A phenylalanine on one of the target's helices, with a tyrosine a turn away and methionine, alanine and valine nearby, marked out a largely hydrophobic site. The target was a Rap1a immunity protein domain-containing protein from Nitrosomonas, and the binder a 91-residue minibinder. All structures and binding effects here were computed, not measured, and may be mistaken.

The target sequence: MKKLIFFLAMMFCQYAIAADGNLIYQNCRSESQVVRASCVGYIQGLLAGYPWGFGKGMSASRQLLEVAGANGSEILVKYDQIALPVALRVGAGFCTSSSKGLTVEQTTDIVINYLRNNPQLRNHPSYELVMTAMEEAFPLDNCKDQ

The starting binder, our first baseline: MSKSQKKRLKRMLKELLEEPLSDKEKFLFIVLYIAAFAASSGVDVDEVAEVTKKYLKKNGEDDLAKLLDKVDFSKISDDDDGAAYLKGFFK

Co-folded model of the target and the binder:
Amino acid sequence: MKKLIFFLAMMFCQYAIAADGNLIYQNCRSESQVVRASCVGYIQGLLAGYPWGFGKGMSASRQLLEVAGANGSEILVKYDQIALPVALRVGAGFCTSSSKGLTVEQTTDIVINYLRNNPQLRNHPSYELVMTAMEEAFPLDNCKDQ
Amino acid sequence: MSKSQKKRLKRMLKELLEEPLSDKEKFLFIVLYIAAFAASSGVDVDEVAEVTKKYLKKNGEDDLAKLLDKVDFSKISDDDDGAAYLKGFFK
């Protein structure tokens, strides 16, 4: 009995880990409300988590400059005034100011439409496809938070 | 790296290189961009570095690209050893 539960848990973990565009396209269009909700939650988690992870990496990089003896130097000032703002503005890959105010359903539909229009790409990792869909919908060109 | 990931990285580099920065400042910030981009995207840091070097060569920054060839990104860590390694590039 525990071995069967373990195997079922491993199979569910495998599906949660091995998400590609086919899985997203299937789950977000499922007739099951629970399956659709899990797909929406996955997309929201990627969109929230990717900018947070990048910001964390840039913060760690700044701490490295401080420890390396850049503290109080012109380099650290330019990092704060130039390098960090550039990275935060364009590091997400899409114009975040243009995506403000969209509902969760609208964002999900943007991803679904991208996958519908690009069936040849569905075997790519889901995080790549979600981010590419957002870049297509909200390009950095002429982004208002300039 | 995906097409979208390459576009994001190249955009960061393009905007950084348009700023009034010394070659030393450009080098250090690009090293940190490579490390942060790899960490956040899950892409191998050496692959991110290769894309970055190709972009720099295409845009007239051959000297920066050559300097990046000297960087061992496995030594760019957020501890005292990583700080000492990075400090050696300030001179």

We begin on the binder's second helix, with L28->A + F29->Y. L28 had grazed target I75, while F29 lay against target I75, K78, Y79 and A83. Predicted affinity was essentially unchanged. The tyrosine kept those neighbours and added backbone hydrogen bonds, while the alanine lost touch, so any effects were small or cancelled.

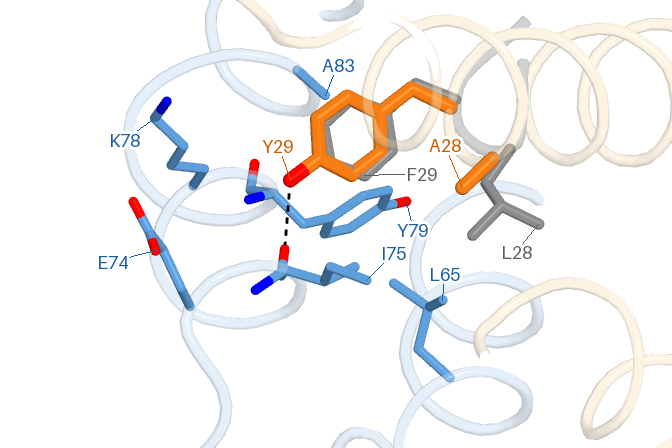
L28->A + F29->Y near target I75, K78 and Y79, with old side chains gray, new ones orange and target residues blue. The close-ups each come from a single predicted structure, whose polar contacts are dashed; a bond that most other predictions lack is treated as absent in the text.

In M12->P + Y33->H, the methionine had nestled among target F54, A87, V90 and G91. The tyrosine had met target M58 and A87 and hydrogen-bonded to the backbone of target A83. This mutant was expected to be a weaker binder. Proline retained only V90, and histidine touched F54 instead of the old partners. Lost hydrophobic cover was a likely cause, and proline may also have strained the first helix.

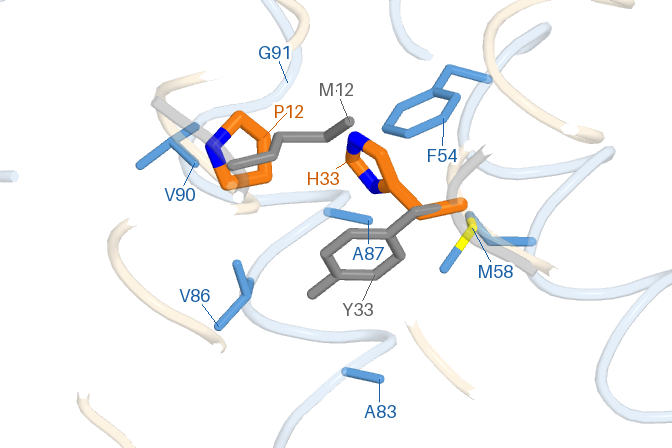
M12->P + Y33->H with target F54, M58, A87 and V90.

Next came E19->I + L86->I, at positions touching target I82 and L64, respectively. The model saw neither gain nor loss in binding. Each isoleucine kept the same partner, apparently offering little new.

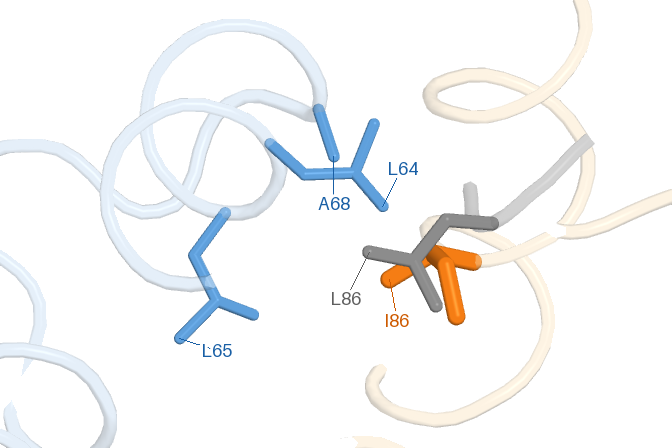
L86->I beside target L64, L65 and A68.

K7->L + S40->E replaced a lysine that brushed target E135 and a serine resting on target F54. The result was a predicted loss. Leucine only skimmed target D141, and glutamate lay against target G53 and F54. A carboxylate may have suited that nonpolar surface poorly, though removing a positive charge near E135 could also have mattered.

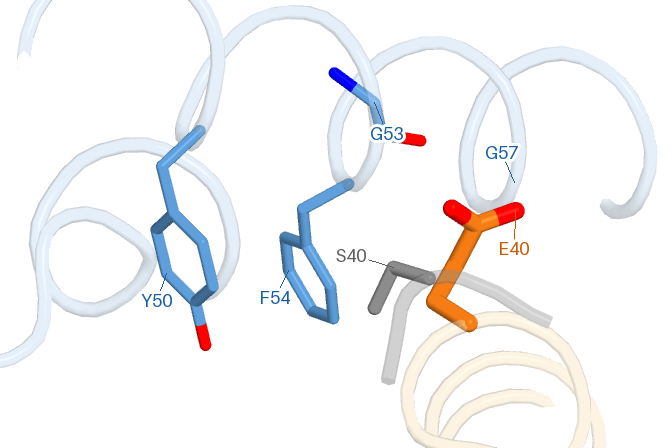
S40->E with target Y50, G53, F54 and G57.

S4->F changed a serine in the first helix that had hydrogen-bonded to target E135. Predicted affinity was higher, and this became the baseline. The ring settled against target Y50, E128 and M131. Covering aromatic and methionine surface was probably worth more than a polar bond for which water competes.

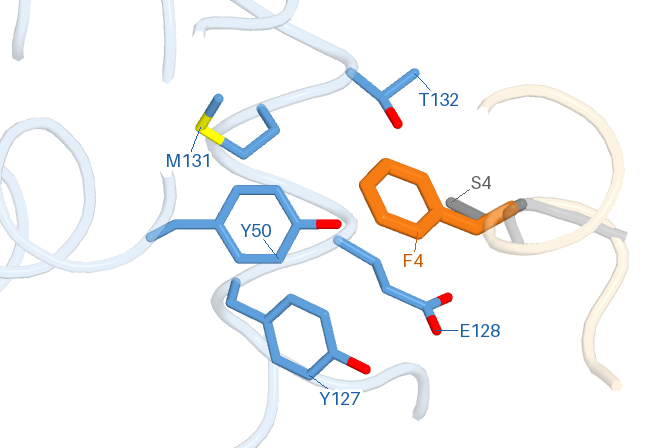
S4->F near target Y50, E128 and M131, with the old binder overlaid on the new pose.

Y33->F removed the hydroxyl from the ring lying on target M58, A83 and A87. The mutant was about as likely to bind, by the model. The hydrogen bond to the target backbone vanished while the ring's contacts remained, suggesting that the ring did the useful work.

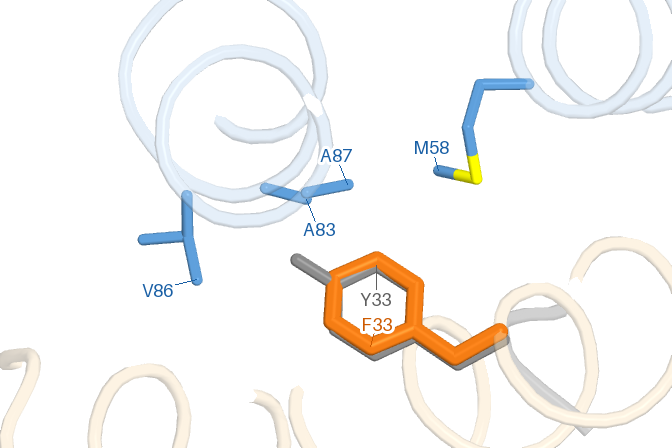
Y33->F against target M58, A83 and A87.

A36->G + A83->P altered two binder alanines, the first touching target G57 and M58, the second target V67 and A68. It brought a predicted gain, and both mutations were carried forward. Proline reached target L64 as well. Glycine made only slight contact, but binder S40 gained hydrogen bonds to the target backbone at F54 and M58. A closer fit of the helix or proline's extra surface could have been responsible.

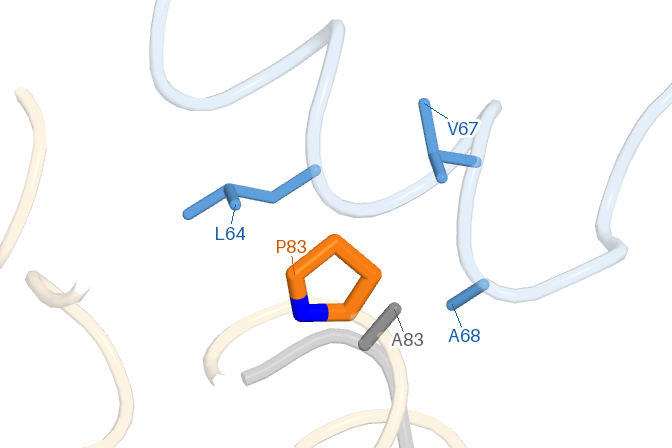
A83->P on the binder, facing target L64, V67 and A68.

Near the binder's N-terminus was S2->V + Q5->E. The serine had hydrogen-bonded to target E128, and the glutamine had grazed Y127 and E128. Predicted affinity stayed level. Valine leaned on E128 and glutamate hydrogen-bonded to target Y50, perhaps an even trade.

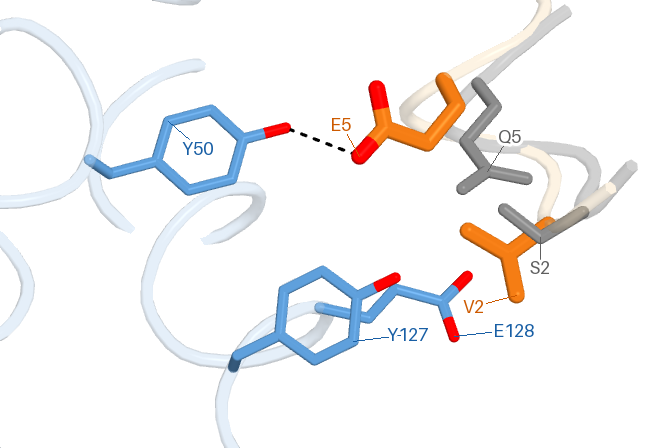
S2->V + Q5->E with target Y50, Y127 and E128.

Q5->E + A35->V paired that same glutamine mutation with one at an alanine just within reach of target S61. No real change in binding was predicted. Valine met S61 more fully, but glutamate only brushed target Y127, so its earlier bond to Y50 seemed undependable.

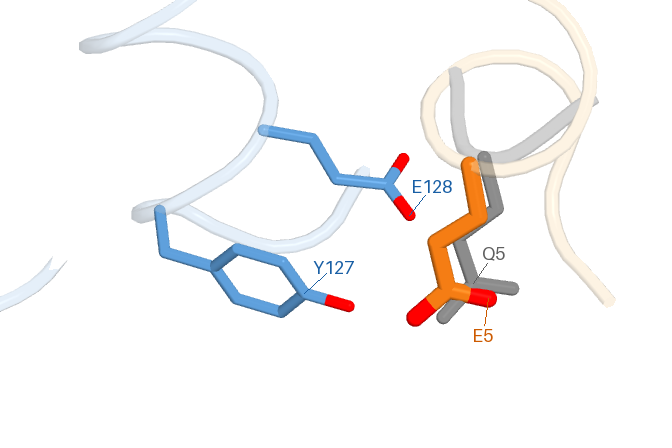
Q5->E near target Y127 and E128.

In R8->Q + F90->L, the arginine had formed a salt bridge with target E135, and the phenylalanine had covered target L65, A68 and A70. This mutant was expected to be a stronger binder and became the baseline. Glutamine lay against target Y50, hydrogen-bonding to it and to the backbone of V90 and G91. Leucine kept only A68, while binder L28 gained target L65. An amide well matched to those polar groups was a plausible explanation, but neither mutation was tested alone.

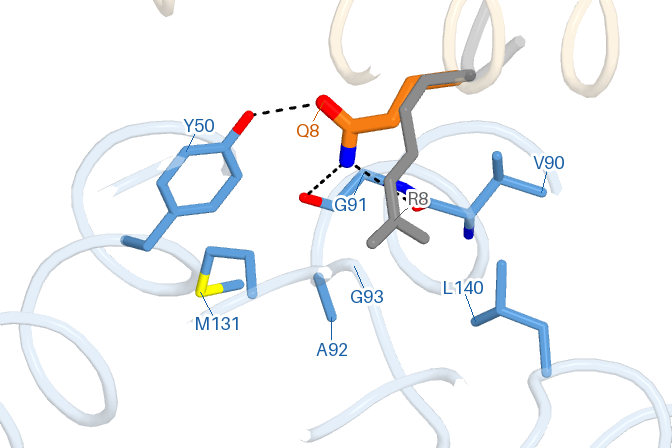
R8->Q with target Y50, V90 and G91.

Q8->N + L28->N shortened that glutamine, with its bonds to target Y50, V90 and G91, and replaced a leucine touching target L65 and I75. It was less likely to bind, by the model. N8 lost the hydrogen bonds, and N28 kept only I75. The shorter amide probably fell short of its partners, although a polar group at 28 may also have cost something.

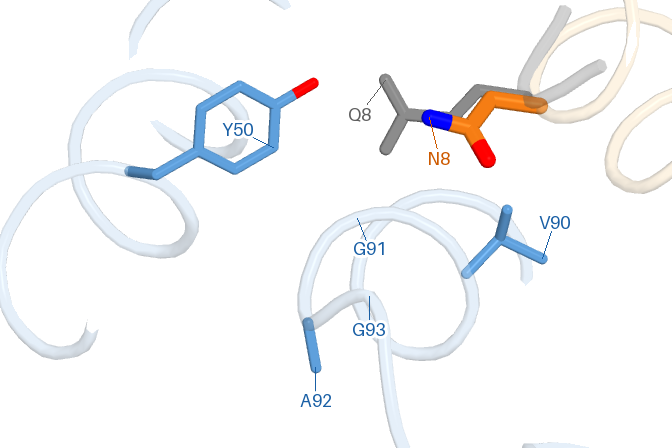
Q8->N near target Y50, V90 and G91.

K7->R + L28->V exchanged a lysine salt-bridged to target E135 and the leucine on target L65 and I75. Predicted affinity held steady. Arginine preserved the bridge and hydrogen-bonded to target T132. Valine lost L65, but binder L90 picked it up, possibly compensating.

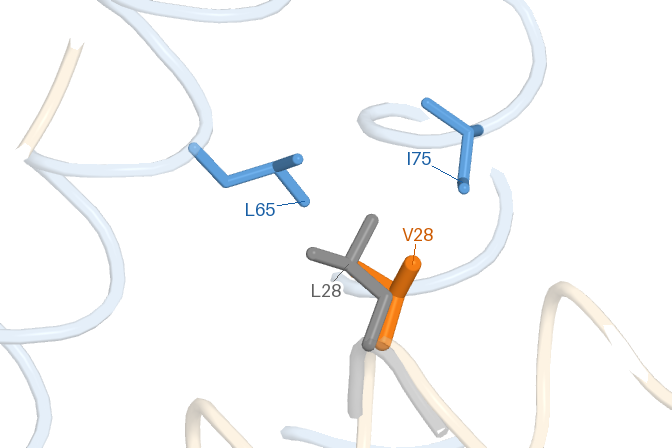
L28->V beside target L65 and I75.

With I34->V + F37->M, the isoleucine had made no lasting target contact, and the phenylalanine had rested on target F54. The mutant was expected to bind much like the baseline. Valine stayed clear of the target and methionine still met F54, so an aromatic ring seemed unnecessary there.

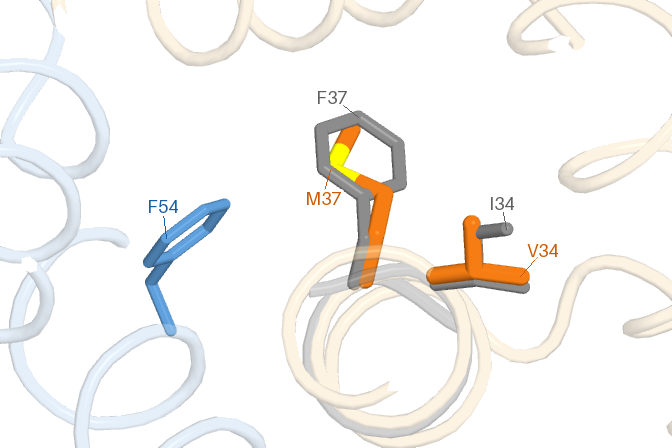
I34->V + F37->M, shown with target F54.

S2->V, on its own, removed a hydroxyl now bonded to target Y127. It made no appreciable difference to predicted binding. Valine again leaned on target E128, suggesting a loop position with little preference.

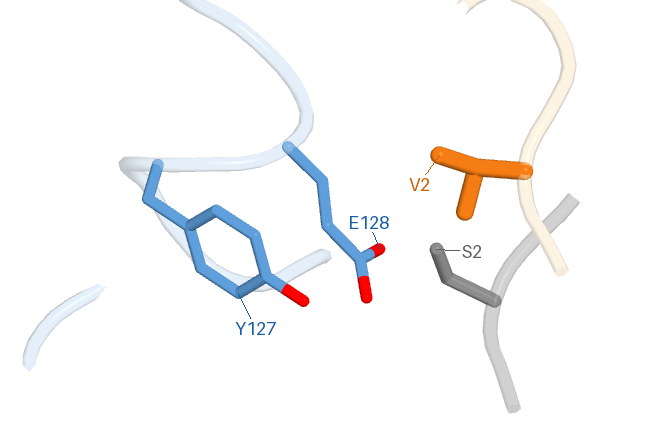
S2->V with target Y127 and E128.

In E15->K + L32->Y, the glutamate had formed a salt bridge with target R89 and touched K144. The leucine had lain against target L65 and Y79, its backbone bonded to S61. The predicted loss was large. Lysine gave up the bridge and met target V90 and Q146, while tyrosine kept the old partners and pressed on S61. Reversing a charge beside basic residues was a likely cause, though crowding by the ring could have contributed.

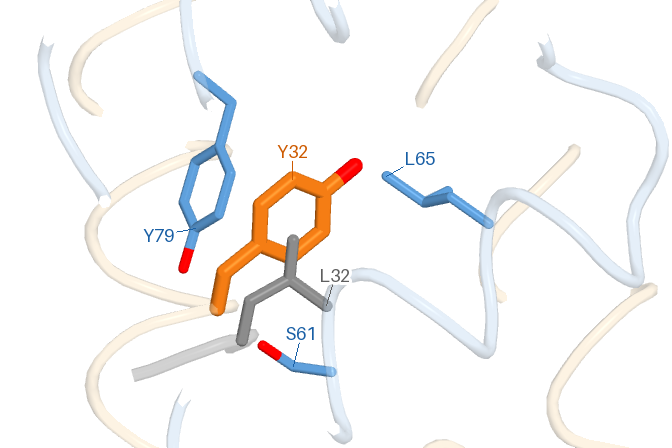
L32->Y among target S61, L65 and Y79.

A39->I enlarged an alanine that sat on target G57. Predicted affinity was about the same. Isoleucine also reached target A60, and the contacts did not explain why this brought no benefit.

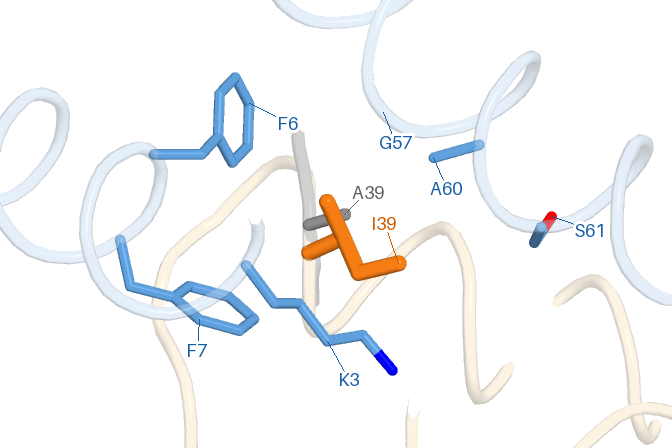
A39->I near target G57, A60 and S61.

L28->V, by itself, trimmed the leucine touching target L65 and I75. The mutant was no more or less likely to bind, by the model. Valine held I75 and binder L90 again took up L65, so the extra carbon appeared dispensable.

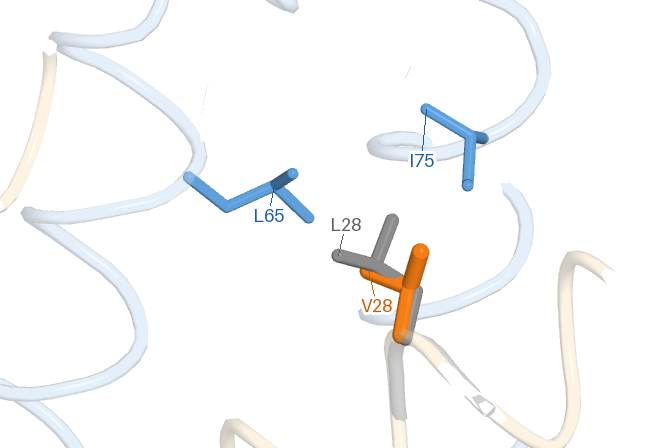
L28->V alone, with target L65 and I75.

The best design was therefore the standing baseline, carrying S4->F + R8->Q + A36->G + A83->P + F90->L. It was expected to be a far stronger binder than the start, and its interface was modelled with confidence.

Its sequence: MSKFQKKQLKRMLKELLEEPLSDKEKFLFIVLYIAGFAASSGVDVDEVAEVTKKYLKKNGEDDLAKLLDKVDFSKISDDDDGPAYLKGFLK

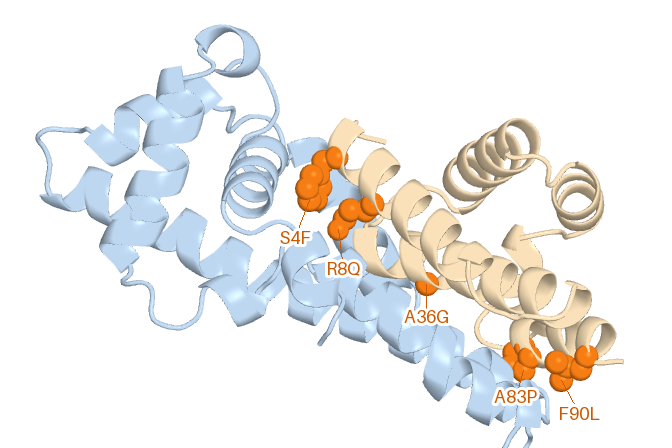
The final complex, with the target pale blue, the binder pale orange and side chains that differ from the start as orange spheres.

So what did this target want? The predictions favored hydrophobic cover with a few well-placed polar groups. On the binder's first helix, that meant phenylalanine at 4 against target Y50 and M131, the only gain traced to a single mutation. It also meant glutamine at 8 reaching the target backbone, methionine at 12 by target F54 and V90, and glutamate at 15 facing target R89.

On the second helix, the favored designs had aromatic rings at 29 and 33, with hydroxyls apparently optional, leucine at 32, and small residues at 36 and 40. Proline at 83 and leucines at 86 and 90 covered the target around L64 to A68. Binder positions 2, 5, 37 and 39 tolerated what was tried, as did 28 when kept nonpolar.

The predictions argued most strongly against lysine at 15 with tyrosine at 32. They also disfavored proline at 12 with histidine at 33, leucine at 7 with glutamate at 40, and asparagines at 8 and 28. Each warning belonged to a pair, and the blame could not be divided with certainty.